# Designing a nanobody against a cupin domain protein

The target is a cupin domain-containing protein from Actinomycetota.

Target sequence: MSDDRKMGAIASRVLFENERIRVWEMKLAPGERSDLHRHDHDYVMIQLDGDKVAADFEPDSQDVFGGADLGRVEGEVAFGNVIFAEKGGIETAINIGQKTFHEFVVELLD

Starting nanobody, numbered sequentially along the chain: DVQLQASGGGSVQAGGSLRLSCVASQNISGIHNLGWYRQVPGSQRERVALIYLSSAVYAGSVEGRFTISRDNAKNSIYLQMNNLKPEDSAVYYCRALDFRDYWGQGTQVTVSS

This is the structural model for those sequences.
Amino acid sequence: MSDDRKMGAIASRVLFENERIRVWEMKLAPGERSDLHRHDHDYVMIQLDGDKVAADFEPDSQDVFGGADLGRVEGEVAFGNVIFAEKGGIETAINIGQKTFHEFVVELLD
Amino acid sequence: DVQLQASGGGSVQAGGSLRLSCVASQNISGIHNLGWYRQVPGSQRERVALIYLSSAVYAGSVEGRFTISRDNAKNSIYLQMNNLKPEDSAVYYCRALDFRDYWGQGTQVTVSS
Repeated sequence: MSDDRKMGAIASRVLFENERIRVWEMKLAPGERSDLHRHDHDYVMIQLDGDKVAADFEPDSQDVFGGADLGRVEGEVAFGNVIFAEKGGIETAINIGQKTFHEFVVELLD
Repeated sequence: DVQLQASGGGSVQAGGSLRLSCVASQNISGIHNLGWYRQVPGSQRERVALIYLSSAVYAGSVEGRFTISRDNAKNSIYLQMNNLKPEDSAVYYCRALDFRDYWGQGTQVTVSS
């Protein structure tokens, strides 16, 4: 099947970039969704504020966690949570909490 | 470096239970991607169960029978395997994914008819 889905940015805006890393800010109001996006690089999420967030993974996401369709994955947000993720996921982030969700995302450029 | 030591494998009859343990050499409370994988000879390693953030995700072939858990105080990851079937026979590996990819050395599970 051809991929007609429109892919957006992985987060809200770029804060810093060099040949090794790209740092993004992600900021979502309660109930807000990111664009549908694909992670072309391994990345690190550094959570700053919020209470609960979800990712809705598309069924054809790459084998980031051993090849299974993850569906929706939920996480509690805490200041200073650092989460490493492998590239290949196709997903939408959703703030499913009551506080503004705020994190930095650091892409590891090859 | 995190070193992972898997144990708890063994031989059981179909319908039996086993509990696998994986002890980390360092504190794992900050690691949000923990899993159990299995491999039969000649096949790729396959994911059996995963803790990612607050969610546990299972392969369809084990859902309802296996439960992954963690005990941060003991730096341990567990896989409770109930109602075991011969097709569950494999070497089981624990995995922790942080900035580096850490694997245990495996523990053999053998389920006989």

All structures and binding outcomes here are predicted from computer models, not measured.

## CDR2 and its neighbours in CDR1

The starting nanobody serves as the parent sequence. In its CDR2, Y52 rests on target V73 and I83, and L53 on target E74, G75 and I83. What is the predicted outcome of Y52I with L53I?

A reduction in binding. The model cannot place this variant reliably. Isoleucine may cover less surface than the tyrosine ring, though either mutation could be responsible.

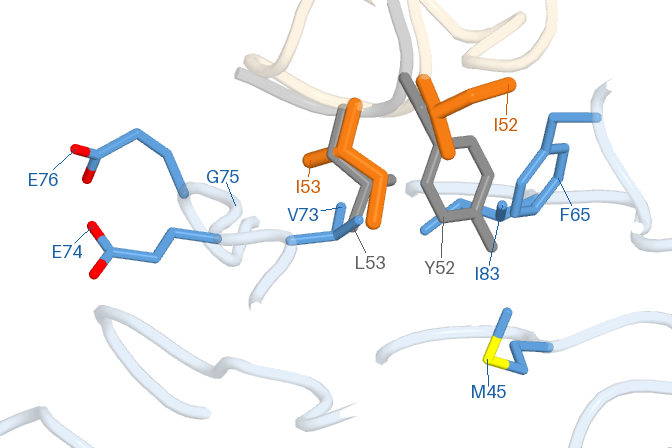
Y52I and L53I near target V73, E74, G75 and I83, with old side chains gray, new ones orange and target residues blue. The close-ups each come from a single predicted structure, whose polar contacts are dashed; the description keeps to bonds found in a majority of the models.

H32 in CDR1 lies against target I83, while S54 in CDR2 hydrogen-bonds to the backbone of target E74 and E76. Is the predicted effect of H32Y with S54D enhancing, neutral or detrimental?

Enhancing, and both mutations join the parent sequence. Y32 touches target N81, V82 and I83 and hydrogen-bonds to N81. D54 keeps both of serine's bonds and adds contact with target G75, while framework Y37 bonds to the target F65 backbone. The tyrosine's longer reach plausibly helps, but its share is not isolated.

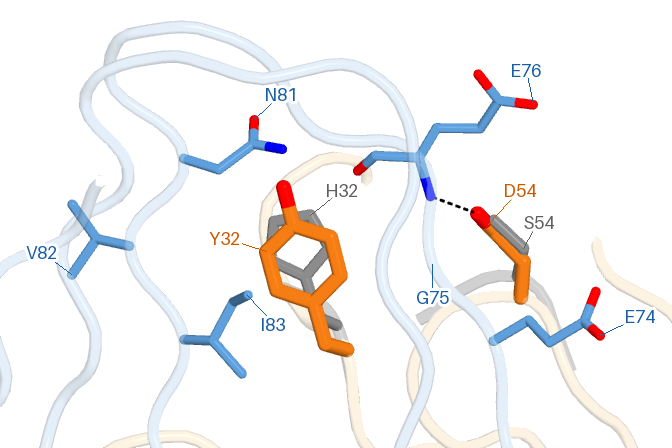
H32Y and S54D beside target E74 to E76 and N81 to I83.

In CDR1, G30 grazes target V82 and N33 contacts target F65. V57 in CDR2 meets target L70. Do G30K, N33P and V57I improve modelled complementarity?

No, predicted binding worsens. K30 only skims target G80 to V82, P33 keeps the F65 contact, and I57 reaches target V73 as well as L70. Y32 loses its bond to target N81 and its contact with V82, which may outweigh the added packing.

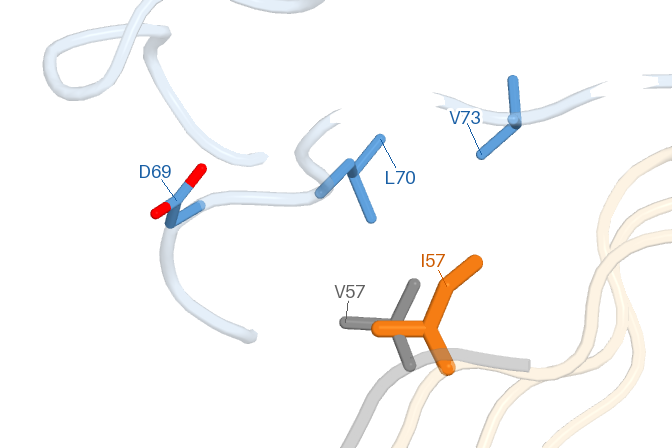
V57I beside target D69, L70 and V73.

## CDR3 and the flanking loops

In CDR3, L97 sits against target F84 and E86, and D98 brushes F84. G30 is just within reach of target V82. Would G30K, L97G and D98G be expected to mature affinity?

No, predicted affinity erodes sharply, and no dependable complex emerges. Consecutive glycines could loosen CDR3 while lysine restricts the CDR1 backbone, but no contacts are available to check this.

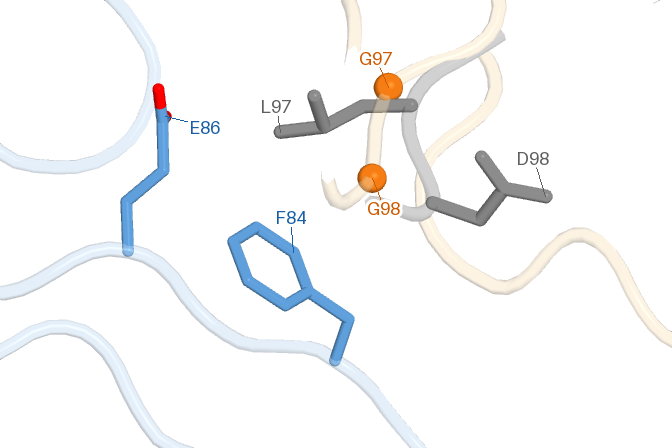
L97G and D98G near target F84 and E86, with the variant laid onto the parent's pose.

N33 touches target F65, S55 meets target V73 and hydrogen-bonds to the E74 backbone, and F99 in CDR3 lightly contacts target F84. In the model, do N33Q, S55L and F99R tighten or loosen the complex?

They loosen it greatly, leaving the binding position uncertain. Leucine has no hydroxyl for hydrogen bonding, and arginine brings charge beside an aromatic ring. Either could hurt, as could the longer glutamine.

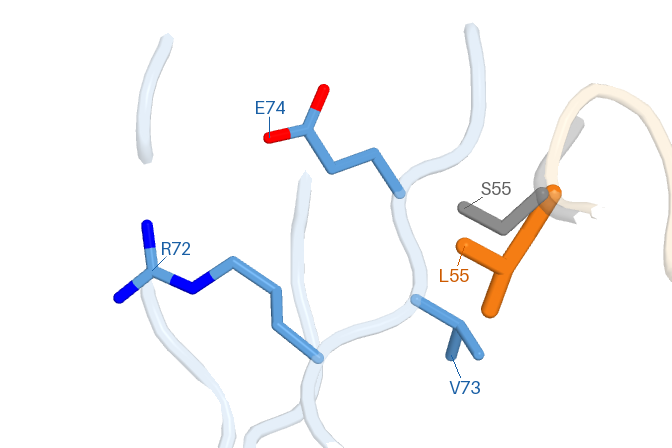
S55L near target R72, V73 and E74, with the variant superposed on the parent's pose.

G30 lies at the edge of target V82, V57 against target L70, and L97 against target F84 and E86. Does predicted binding survive G30K, V57I and L97G intact?

No, it weakens. I57 still meets L70 and L53 gains target V73, but neither K30 nor G97 holds a lasting contact. The leucine's packing seems to be lost with too little in return.

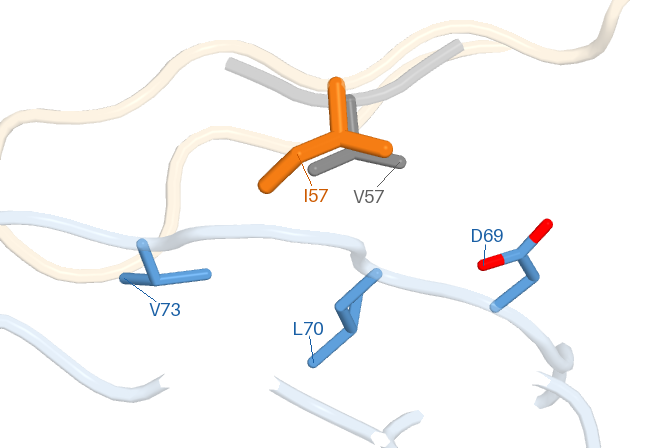
V57I next to target D69, L70 and V73.

Keep G30 and L97 in view, near target V82 and F84 respectively, and add N33, which touches target F65. What is the predicted outcome of G30K, N33P and L97G?

No meaningful shift in binding, so the parent sequence stays. The nanobody does move: K30 bonds to the backbone of target F79 and V82, P33 meets target F84, and Y32 pairs its backbone with V82 and F84. These gains may merely offset losing the L97 contacts and the bonds from Y32 to target N81 and Y37 to target F65.

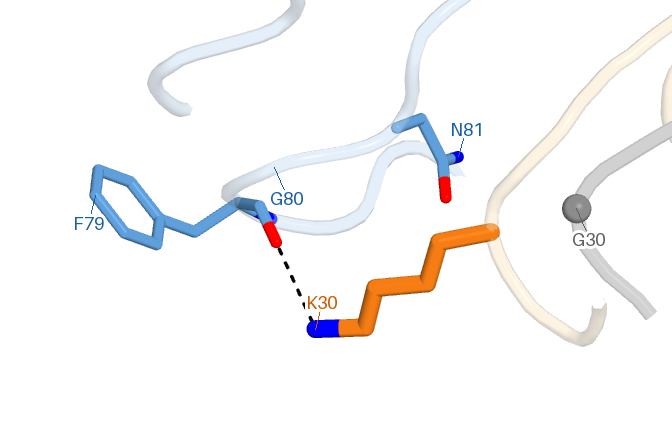
G30K beside target F79, G80 and N81.

N33 rests on target F65, L97 on target F84 and E86, and D98 only marginally on F84. How should the predicted effect of N33P, L97G and D98G be classified?

Enhancing, and all three are carried forward. P33 and G97 make no persistent contact, and G98 merely grazes F84. Y32 gives up its contacts with target N81 and V82 but forms a backbone hydrogen bond with F84. The benefit may come from loop shape, with proline stiffening CDR1 and glycines letting CDR3 bend. The same glycines fared badly with K30 and N33, so context matters.

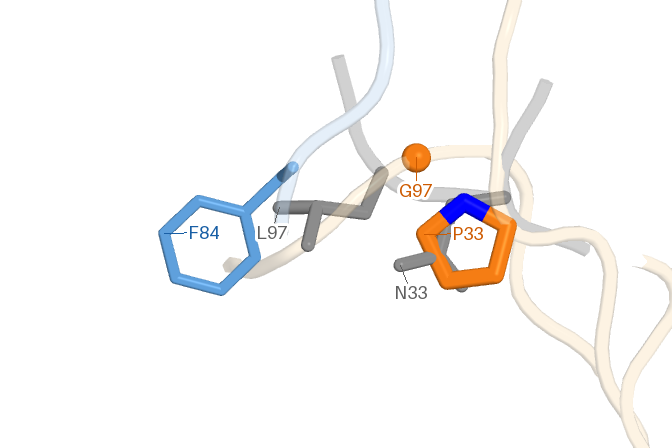
L97G and N33P near target F84, with the old binder laid onto the new pose.

## CDR2 along the target strand and the F65 loop

Y52 now leans on target V73, and V57 on target L70. Do Y52H and V57F improve complementarity in the model?

No, predicted binding becomes much worse, with no reliable placement. Histidine is smaller and more polar than tyrosine, which may suit V73 poorly, while phenylalanine could crowd L70.

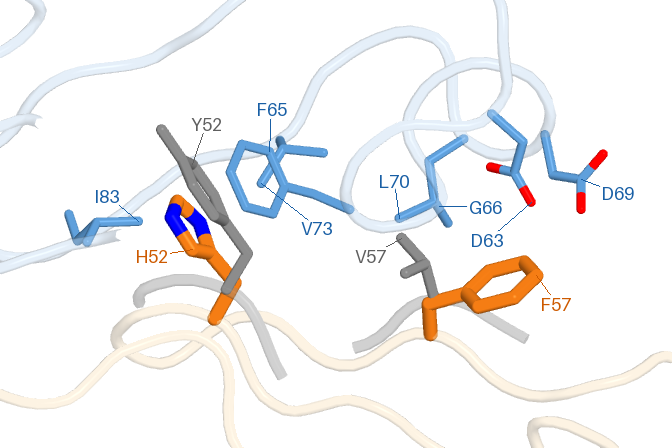
Y52H and V57F near target F65, L70, V73 and I83.

L53 covers target E74, G75 and I83, and G98 skims target F84. Would L53E with G98S count as affinity-maturing in the predictions?

No, predicted affinity falls steeply, and the model settles on no trustworthy arrangement. A likely cause is placing a negative charge close to target E74 and E76, although serine might also constrain CDR3.

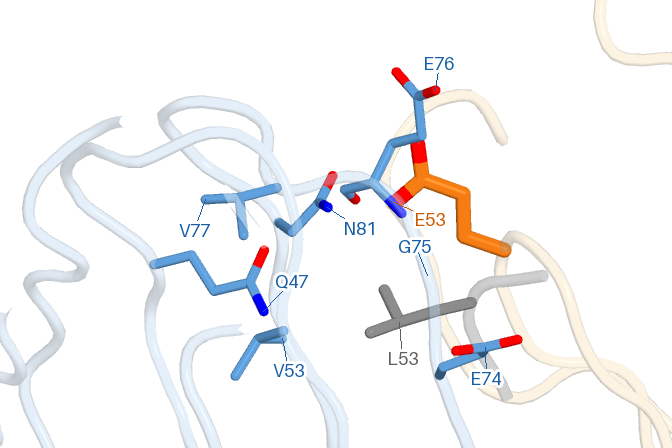
L53E near target E74, G75 and E76, with the variant overlaid on the parent's pose.

At the ends of CDR2, L50 contacts target F65, while A59 has no regular partner on the target. Do L50Y and A59G tighten or loosen the computed complex?

They loosen it. Y50 touches target F65 and L70, P33 gains target V64, and G59 stays out of contact. However, L53 comes away from target E74 and G75, suggesting that the larger ring or the more flexible backbone displaces CDR2.

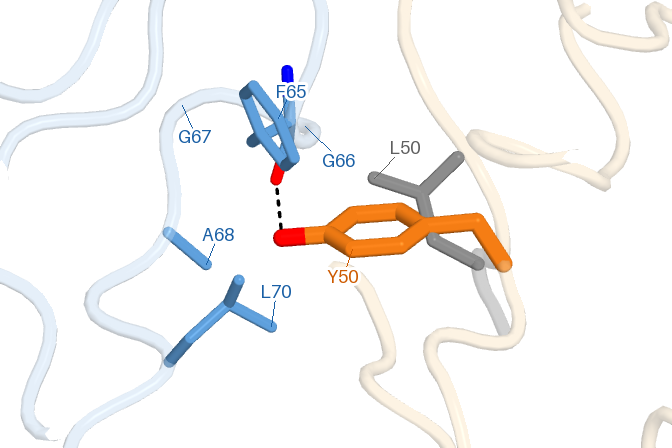
L50Y beside target F65 to A68 and L70, with the old binder laid onto the new pose.

## Around target F84 and F65

P33 has no stable target contact, and G98 only brushes target F84. Does modelled binding survive P33A and the reversion G98D intact?

No, it weakens. The nanobody shifts, with A33 and Y37 against target F65, D98 against F84, Y32 against target A85, and R95 bonded to the target V64 backbone. These added contacts do not explain the decline, but it fits the idea that proline and glycine help by shaping their loops.

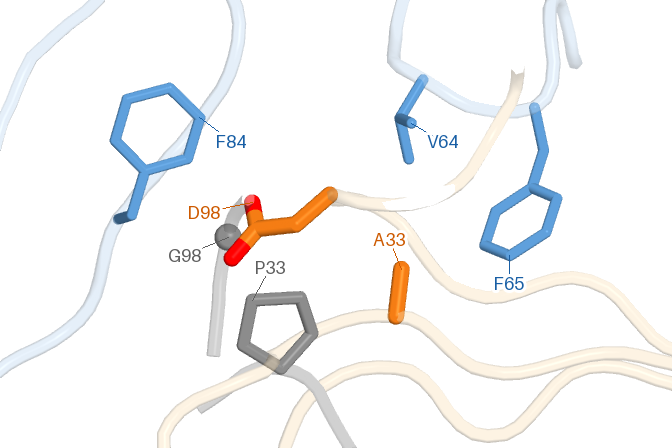
G98D and P33A near target V64, F65 and F84.

Y32 lies on target I83 and shares a backbone hydrogen bond with target F84, while Y52 meets target V73. What binding outcome is predicted for Y32N with Y52W?

A large reduction, with no credible docked position. Asparagine can make the same backbone bond but offers little nonpolar surface to I83, and tryptophan may be too wide at position 52. Their effects cannot be separated.

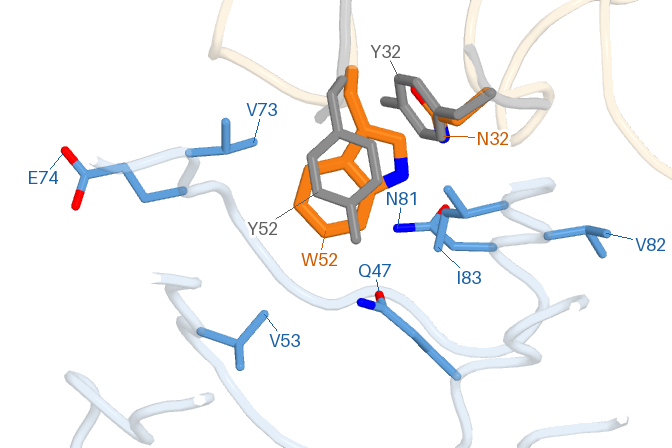
Y52W and Y32N near target V73, E74 and N81 to I83, with the variant laid onto the parent's pose.

L50 sits against target F65, whereas Y58 and A59 make no consistent target contact. Are L50R, Y58P and A59L predicted to be enhancing, neutral or detrimental?

Strongly detrimental, and the complex cannot be modelled with confidence. Arginine puts charge into a nonpolar contact, and proline removes a backbone hydrogen-bond donor, possibly distorting the nanobody itself.

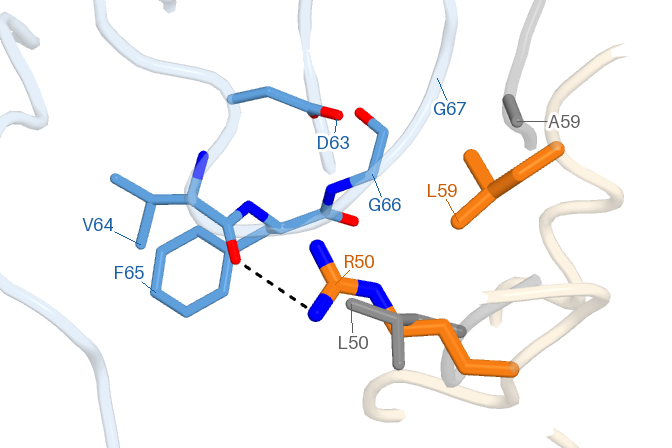
L50R and A59L with target D63 to G67.

## The CDR2 turn and CDR3

L53 spans target E74, G75 and I83, and V57 touches target L70. Do L53V and V57I improve modelled complementarity?

Yes, predicted binding improves greatly, and the pair enters the parent sequence. The nanobody repositions, with V53 against target E76 and I57 only grazing L70. I31 gains target V82, Y32 regains target N81, and Y37 bonds to the target F65 backbone, though D54 loses its bond to E74 and S55 leaves target V73. The shorter valine may allow better seating overall. V57I also appeared in two weaker variants, which points toward L53V without proving it.

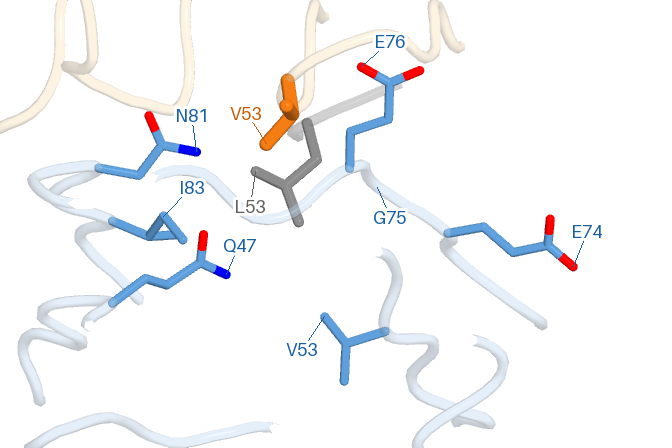
L53V near target E74, G75, E76 and I83.

In CDR3, R95 forms a salt bridge with target E86 and hydrogen-bonds to the target F65 backbone. F99 now nestles among target D42, Y43, V44, F84, A85 and L108. Would R95Q with F99R be expected to mature affinity?

No, predicted affinity erodes severely. Neither new residue keeps a steady contact. I31, P33 and Y37 also lose contacts, despite gains at V53 and I57. Glutamine lacks the charge for a salt bridge, and arginine probably suits the largely hydrophobic pocket poorly.

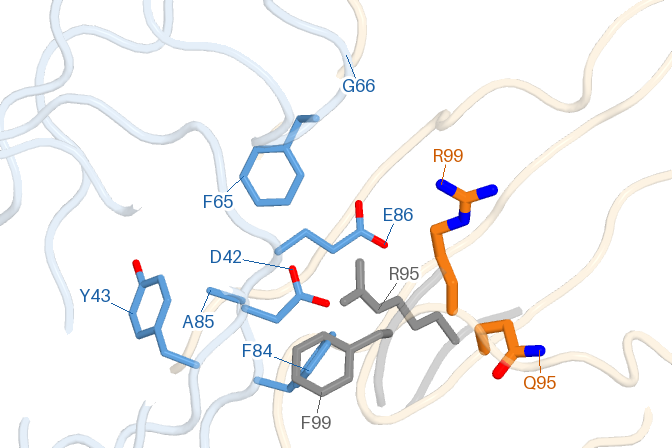
F99R and R95Q near target D42, Y43, F65, F84, A85 and E86.

## What the target favors

The best design carries H32Y, N33P, L53V, S54D, V57I, L97G and D98G. It has a confidently modelled interface and is predicted to bind far better than the starting nanobody.

Final sequence: DVQLQASGGGSVQAGGSLRLSCVASQNISGIYPLGWYRQVPGSQRERVALIYVDSAIYAGSVEGRFTISRDNAKNSIYLQMNNLKPEDSAVYYCRAGGFRDYWGQGTQVTVSS

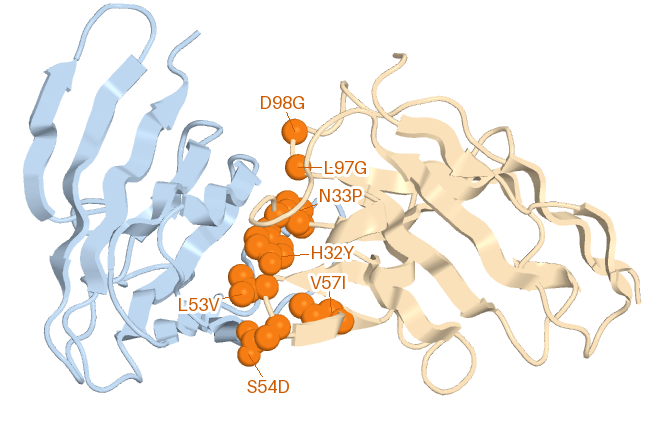
The final complex, with the target pale blue, the binder pale orange and side chains that differ from the start as orange spheres.

The predictions favor a CDR1 that pairs backbone to backbone with the target strand, through G30 and Y32 to target V82 and F84, with a tyrosine ring covering target N81 and I83. Proline at 33 works together with glycines at 97 and 98.

In CDR2, they favor leucine at 50 against target F65, tyrosine at 52 across target F65, V73 to G75 and I83, and a small nonpolar residue at 53, accompanied by isoleucine at 57. D54 bonds to the target E76 backbone, and the nearby like charge is tolerated.

In CDR3, they favor an aromatic residue at 99 in the pocket beside target Y43, F84 and L108, and a positive charge at 95 facing target E86, which R100 also contacts. Framework Y37 bonds to the target F65 backbone, and framework R47 forms a salt bridge with target D63.

The modelled results argue against charge at binder positions 50, 53 and 99, replacing either tyrosine at 32 or 52, and a bulky ring at 50 or 57. Each was tried only alongside other mutations, so these cautions remain inferences.